Client: A tryptophan on a strand of the target, the second of an adjacent pair, marks this site. The target is a DUF234 domain-containing protein, possibly just one domain of it.

Target sequence: MFRFTKIGKWWHKDKEIDILALNEKTKEILFAECKWQNKVNALKIAKELAEKTQYVQWHNNKRKETFAIFAKSFSKRINEYEGRKVYCFDLKDLENYWKIFKRKINSGVANLLYN

Starting nanobody: QVQLQESGGGLVAAGGSLRLSCAASGNTFSGYTFGWYRQAPGKERELVASISPGGRTYYADSVKGRFTISRDNAKNTVYLAMASLKPEDTAVYYCAADNSRGLGDFIYFGNDYDYWGQGTQVTVSS

Computed backbone of the complex, before any changes:
């Protein structure tokens, strides 16, 4: 399970990342997109994420990056993009994740995933 | 270091309005995300509204359309304009601040801001 100390939404000009979660101690950062539609191509989303993350100014040469993509279903899944782990979560995954995460959340930072 | 001081709370009739202010001290106001939180007795503290360094805003569904967060970087002050107040808005309101860490426009979803004010009581009577 990814542990984070801060989680939120990020913008730069017209660019958005739906979820940005970071761990300040480990320098791990998760970039996530929520595409609430069927037959999402995860490769396309990961490419778009990679272009946007260049503008996220946080430990750029030292951080460990992870991608997550949430969708109703996927037409294409991937598990890696340019050295980053990629997690693809569909509706069934989200239902299971919500149950597990809700039980294990004991910090204010993690509560944002339920809201 | 950032110090936060809320003001503007009080007793108001349902349907009324209040404006809360949060005065921030320190040299880095413009690089901070600010949030207004509230906590009613026996309840957990909840995010009401937040504003990024660049002025992007977020509102909880329960206050959307009634509350407005704003910031005045020249005065190092964040405001919460509250209109159409309801008894369920009764709570202690807290200002919170967190360094954007060079992220730019970033709004935190959690309760783990680095700096918190002491709170100001808002009581809405029926």
């Amino acid at each position: 399970m990814f542990r984070f100390t801060k989680i939120g939404k990020w913008w730069h000009k017209d660019k958005e990342i739906d979820i940005l979660a970071l761990n300040e101690k480990t320098k791990e950062i998760l970039f996530a997109e929520c595409k609430w539609q069927n037959k999402v191509n995860a490769l396309k989303i990961a490419k778009e994420l990679a272009e946007k993350t260049q503008y996220v100014q946080w430990h750029n040469n030292k951080r460990k990056e992870t991608f997550a993509i949430f969708a109703k279903s996927f037409s294409k899944r991937i598990n890696e993009y340019e050295g980053r782990k990629v997690y693809c979560f569909d509706l069934k995954d989200l239902e299971n994740y919500w149950k597990i995460f809700k039980r294990k959340i004991n910090s204010g930072v993690a509560n944002l995933l339920y809201n | 270091q950032v110090q936060l001081q809320e003001s503007g709370g009080g007793l108001v009739a349902a349907g009324g309005s209040l404006r809360l202010s949060c005065a921030a001290s320190g040299n880095t106001f413009s690089g901070y995300t600010f949030g207004w939180y509230r906590q009613a007795p026996g309840k957990e503290r909840e995010l009401v509204a937040s504003i990024s360094p660049g002025g992007r805003t977020y509102y909880a569904d329960s206050v959307k359309g009634r509350f407005t967060i704003s910031r005045d970087n020249a005065k190092n002050t964040v405001y919460l304009a509250m209109a159409s107040l309801k008894p369920e808005d009764t709570a202690v309101y807290y200002c919170a601040a967190d360094n954007s860490r060079g992220l730019g426009d970033f709004i935190y979803f959690g309760n783990d801001y680095d700096y918190w004010g002491q709170g100001t009581q808002v009581t809405v009577s029926s």

How do they meet?

Consultant: Every structure and outcome here is a computational prediction, with no assay behind it. Numbering runs sequentially along each chain, without an antibody scheme. That tryptophan is the target's W11. The nanobody's CDR3 makes backbone hydrogen bonds along the target stretch from K6 to W11, with salt bridges to the target's K6 and E24.

Client: The first round changes the binder from G to N at position 110 and Y to F at position 113. What happens?

Consultant: Both CDR3 residues start at the fringe, grazing the target's I7 and K6 respectively. The predicted effect is negative, so the starting design remains the running best. N110 rests on I7 and hydrogen-bonds to the target's T5 backbone, while F113 still grazes K6. The added contacts do not explain the loss.

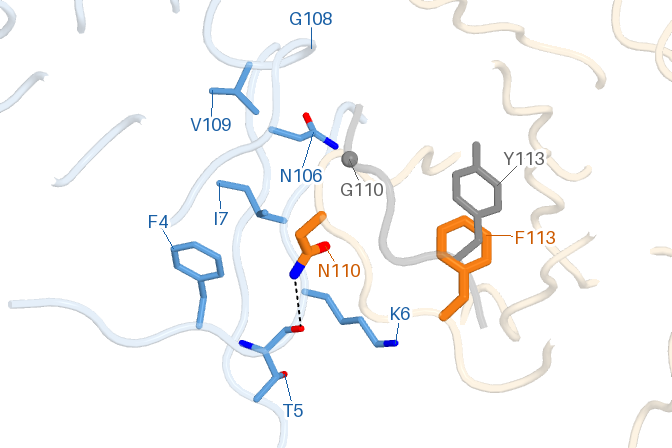
G to N at position 110 and Y to F at position 113 near target T5, K6 and I7, with old side chains gray, new ones orange and target residues blue. Dashes in these pictures mark polar contacts in a single prediction; the description keeps to bonds found in a majority of the models.

Client: What about F to H at position 106 with Y to F at position 108?

Consultant: The binder's F106 lies against target G8, K9, W10 and L20, and its Y108 against K6. Predicted affinity decreases, and neither edit stays. H106 only brushes the strand, F108 touches target K6 and I7, and the binder's R101 loses its salt bridge despite new contacts elsewhere. A smaller, more polar ring may fill the patch poorly, though the edits are not separated.

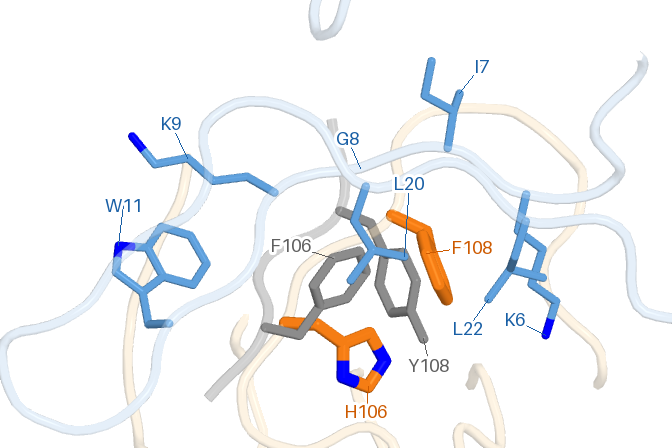
F to H at position 106 and Y to F at position 108, with target K6, I7, K9 and L20.

Client: And L to W at position 103?

Consultant: This CDR3 leucine leans on target W58, and its backbone hydrogen-bonds to target W10. The variant is predicted to bind much more weakly and is dropped. Tryptophan reaches target L20, L22, V56 and W58, but the pose shifts and hydrogen bonds to target W10, K13 and K6 disappear. Its bulk probably pushes the loop out of place.

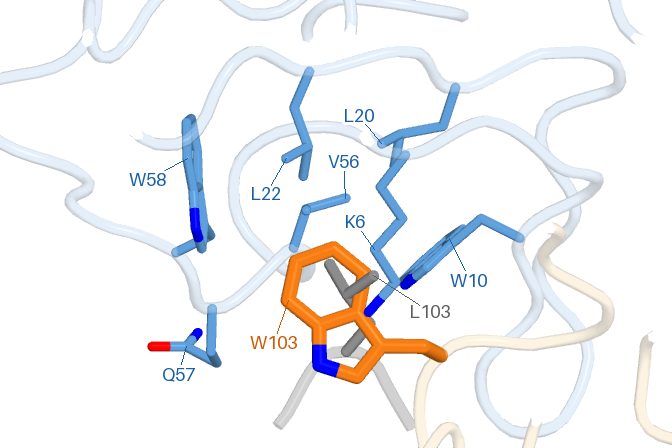
L to W at position 103, with target W10, L20, L22, V56 and W58.

Client: Suppose it is L to M at position 103, plus D to Y at position 105?

Consultant: Besides that leucine by target W58, this replaces an aspartate that rests on target W11 and pairs with its backbone. The result is a large predicted loss, and both are discarded. No reliable binding pose emerges. Either edit might disturb the loop's backbone pairing.

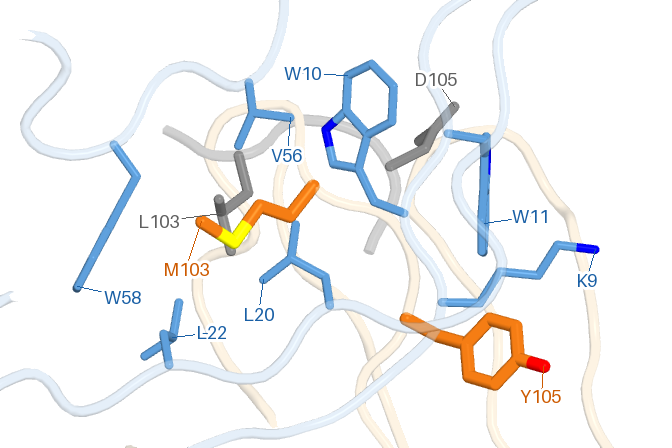
L to M at position 103 and D to Y at position 105, with target W10, W11 and W58.

Client: How about Y to L at position 108 and F to D at position 109?

Consultant: The binder's Y108 touches target K6. Its F109 pairs with the target's I7 backbone and covers I7, G8, K9 and L112. This is expected to be a far weaker binder, so the running best stands. The complex has no convincing arrangement, plausibly because a charge replaces a ring on a largely nonpolar surface.

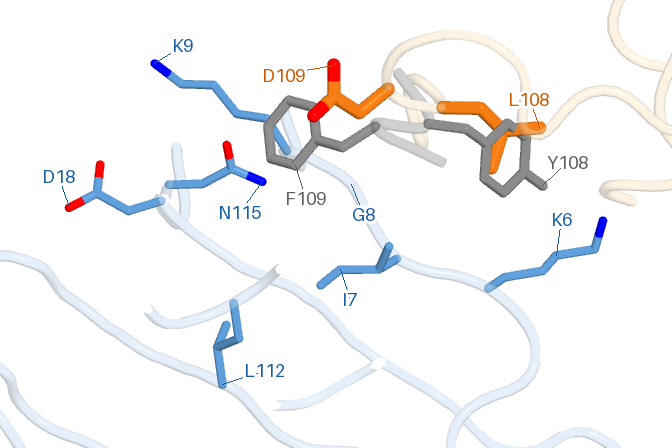
Y to L at position 108 and F to D at position 109, with target K6, I7, K9 and L112.

Client: What if Y to L at position 108 comes with N to D at position 99?

Consultant: The binder's N99 has no lasting target contact, and Y108 again starts against target K6. Predicted affinity is about unchanged, and the pair is not adopted. L108 still touches K6 and the D99 backbone hydrogen-bonds to it, while the binder's R101 loses target E24. Leucine seems tolerable here, which points to the aspartate at 109 in the previous round.

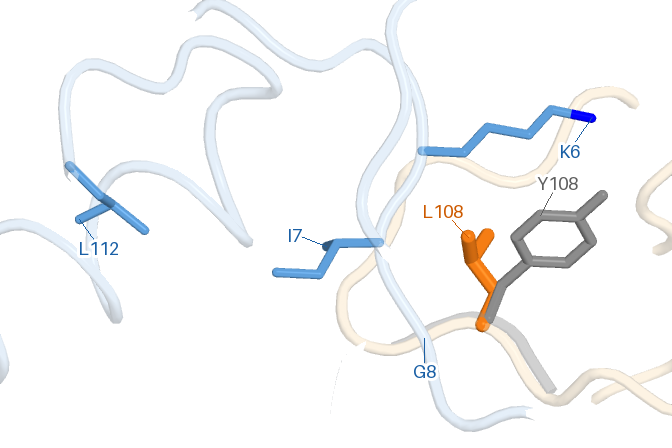
Y to L at position 108, with target K6, I7 and G8.

Client: This round has F to Y at position 106 and F to Y at position 109. How does it fare?

Consultant: Both rings cover the target's G8 and K9, with F106 also on target L20 and F109 on target I7. The design is predicted to bind more tightly and becomes the running best. Y106 keeps its packing and hydrogen-bonds to the backbone of target G8 and L20. Y109 bonds to the backbone of target D18 and N106 and extends to target I19, G108 and V109. Tyrosine likely suits nonpolar surfaces edged by available backbone groups, but the credit belongs to the pair.

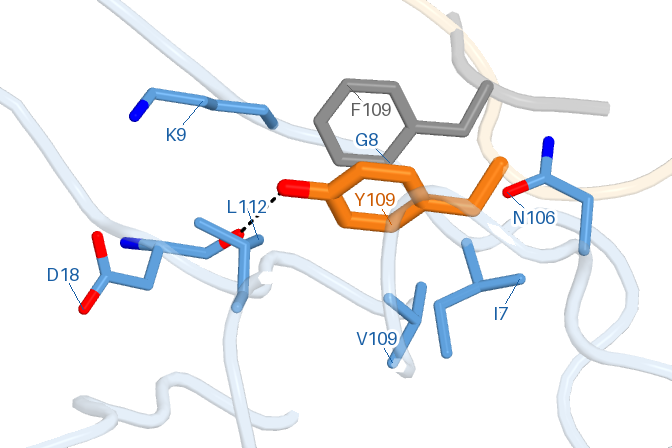
F to Y at position 109, with target I7, G8, K9, D18 and N106.

Client: On that design, what do D to W at position 98 and D to R at position 112 do?

Consultant: The binder's D98 forms a salt bridge with target K6, and its D112 backbone hydrogen-bonds to the same lysine. Predicted affinity decreases sharply, so both aspartates stay. W98 merely rests on K6, and R112 touches target G108. Removing negative charge around a lysine is a likely cost.

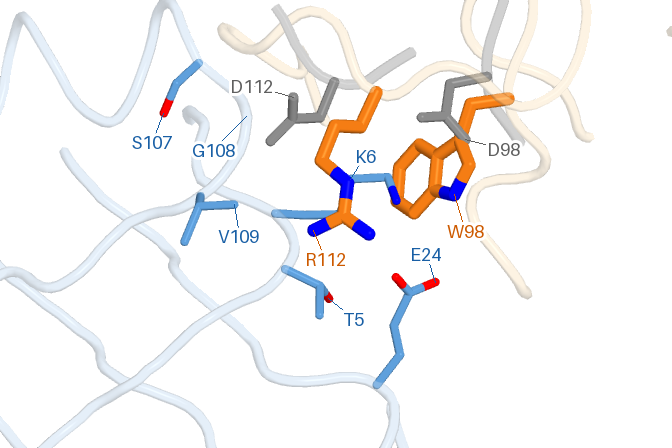
D to W at position 98 and D to R at position 112, with target K6, E24 and G108.

Client: And in CDR2, Y to L at position 58?

Consultant: That tyrosine sits against G108 in a target helix. The predicted effect is positive, and the edit joins the running best. Leucine contacts target W11 instead. A smaller nonpolar side chain may fit more easily between helix and strand.

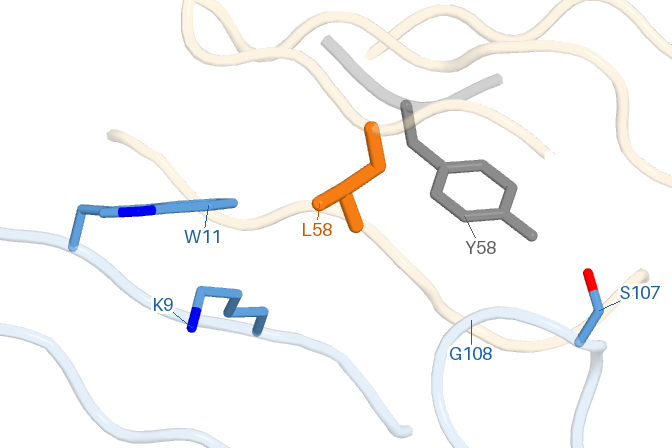
Y to L at position 58, with target K9, W11 and G108.

Client: What comes of Y to T at position 59 with I to L at position 107?

Consultant: The binder's Y59 makes no consistent target contact, while its I107 pairs with the target's K9 backbone and lies on W11. There is a predicted gain, and both edits carry forward. T59 stays clear of the target, and L107 keeps the same partners. The binder's L58 moves from target W11 to V109, its Y106 adds a bond to the target's I7 backbone, and its R56 loses one to target K13. The interface may settle better, but the contacts single out neither edit.

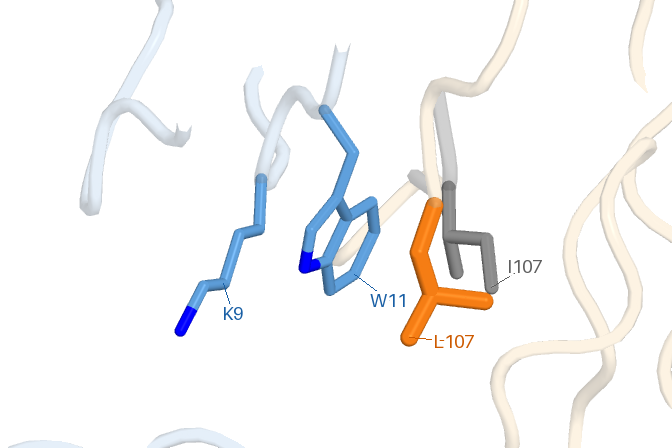
I to L at position 107, with target K9 and W11.

Client: What about Y to W at position 109?

Consultant: The tyrosine now pairs with the backbone of target I7 and N106, and touches target I7, G8, K9, I105 and V109. The predicted effect is neutral, so it stays. Tryptophan preserves those contacts and adds target I19, F101 and L113. There seems to be room for a larger ring, without a clear reward.

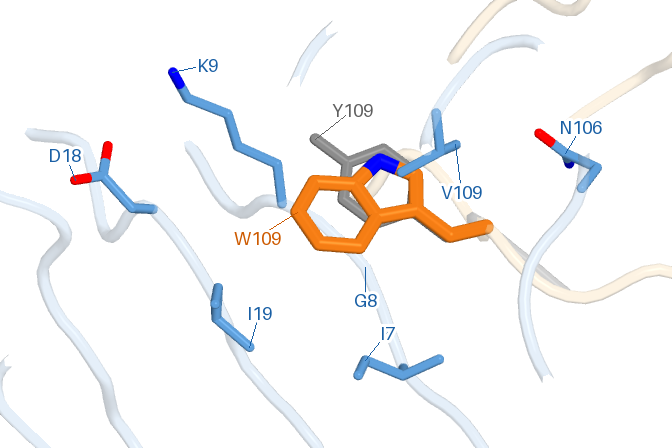
Y to W at position 109, with target I7, K9, I19, N106 and V109.

Client: And Y to G at position 109?

Consultant: This removes the same ring spanning the target's strand and helix. The variant is expected to be a much weaker binder and is set aside. No dependable pose is found. Glycine can still make backbone bonds, so the ring's packing, or a less flexible backbone, is probably needed.

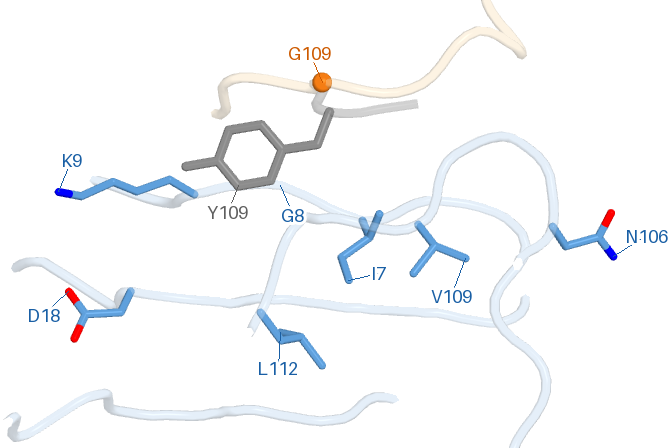
Y to G at position 109, with target I7, G8, K9, N106 and V109.

Client: How do Y to E at position 106 and N to D at position 111 turn out?

Consultant: The binder's Y106 bonds to the backbone of target I7, G8 and L20 and lies against W10, while its N111 touches target N106. The predicted effect is strongly negative, and neither is kept. The binding mode becomes uncertain. Burying glutamate beside target L20 could be costly, though the aspartate may contribute.

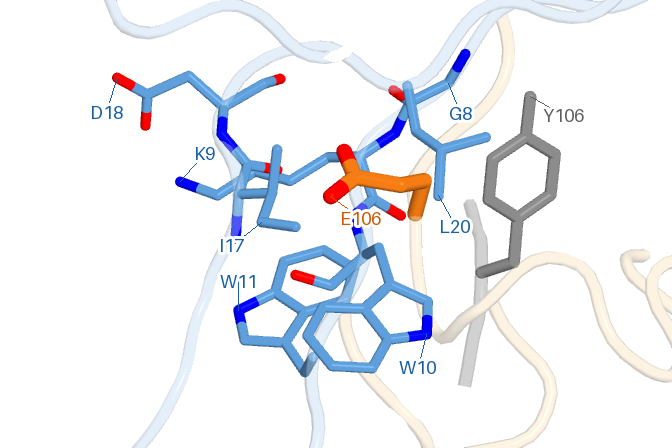
Y to E at position 106, laid onto the earlier design's pose, with target G8, K9, W10 and L20.

Client: What does Y to V at position 106 do alone?

Consultant: It replaces that same tyrosine, set among target I7, G8, W10 and L20. Predicted affinity decreases greatly, leaving the running best unchanged. Valine just skims target K9, and despite some new contacts elsewhere, the binder loses its hold on target V109 through L58 and part of its hold on target N106. Being nonpolar is apparently insufficient without a ring's reach.

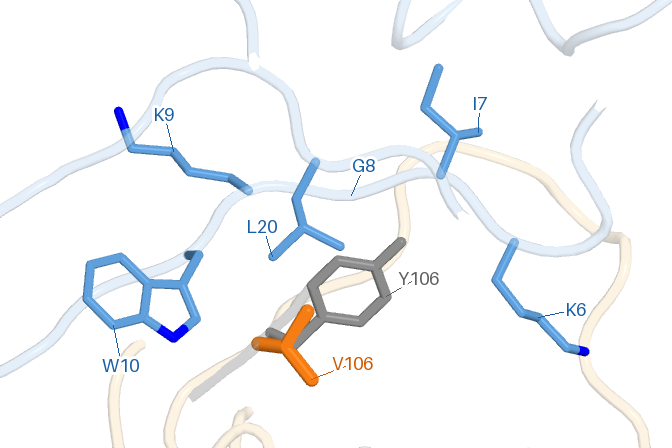
Y to V at position 106, with target I7, G8, K9, W10 and L20.

Client: And L to W at position 103 with D to R at position 105?

Consultant: The leucine now touches target L20 as well as W58, and the aspartate still pairs with target W11. A large predicted loss follows, so both are rejected. No pose can be trusted. Tryptophan here already lowers predicted affinity by itself, so arginine's share is unknown.

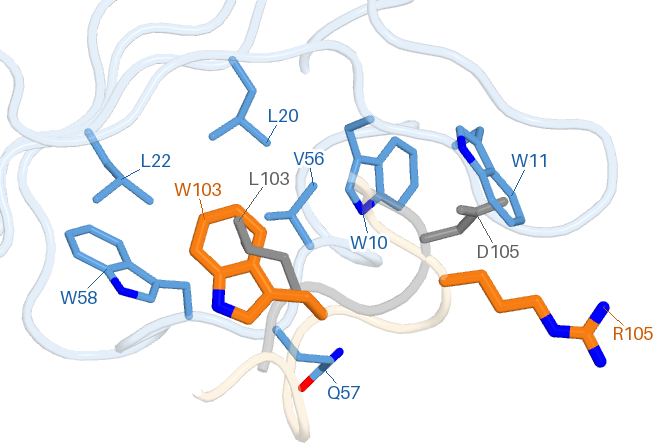
L to W at position 103 and D to R at position 105, with target W10, W11, L20 and W58.

Client: What about R to S at position 101 with D to S at position 105?

Consultant: The binder's R101 forms a salt bridge with target E24, close to the like-charged K6, and its D105 lies on target W11. The variant is predicted to bind far more weakly and is not retained. Its placement is unresolved. Round six loses that salt bridge with little predicted change, hinting that D105 or the loop's shape matters, but neither edit is isolated.

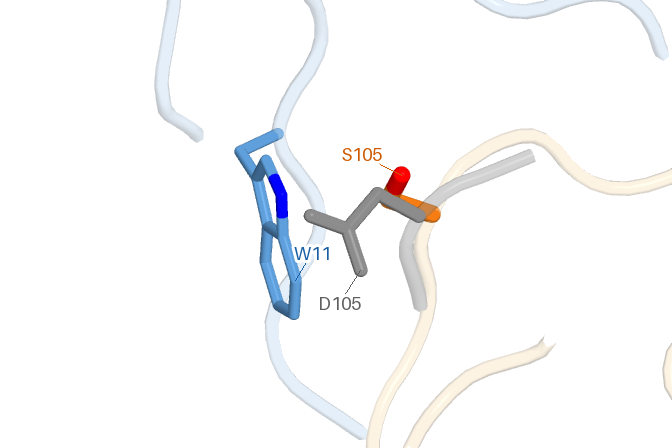
D to S at position 105, with target W11.

Client: Which design is best overall?

Consultant: The one from round ten, with a large predicted gain over the start and a confidently modelled interface. It carries Y to L at position 58, Y to T at position 59, F to Y at position 106, I to L at position 107 and F to Y at position 109.

Final sequence: QVQLQESGGGLVAAGGSLRLSCAASGNTFSGYTFGWYRQAPGKERELVASISPGGRTLTADSVKGRFTISRDNAKNTVYLAMASLKPEDTAVYYCAADNSRGLGDYLYYGNDYDYWGQGTQVTVSS

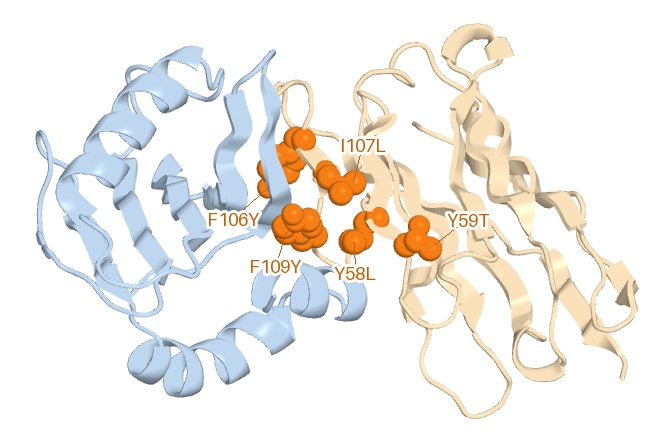
The whole final complex, target pale blue and binder pale orange, with side chains that differ from the start as orange spheres.

Client: So what does this target want from a binder?

Consultant: The predictions favor a CDR3 that pairs with the backbone of target I7, K9 and W11, anchored by aromatic rings at binder positions 106 and 109. Tyrosines do well together there, and tryptophan is comparable at 109. They also favor leucine at binder 103 beside target W58, at 107 on target W11 and at 58 against the helix, with acidic residues such as the binder's D98 and D114 facing target K6.

They disfavor small or charged replacements for either ring, tryptophan at binder 103, and stripping the acids around target K6. The binder's D105 is safest kept, although it is only ever changed alongside another edit. Extra contacts alone do not ensure a predicted gain, especially when the loop's backbone bonds are lost.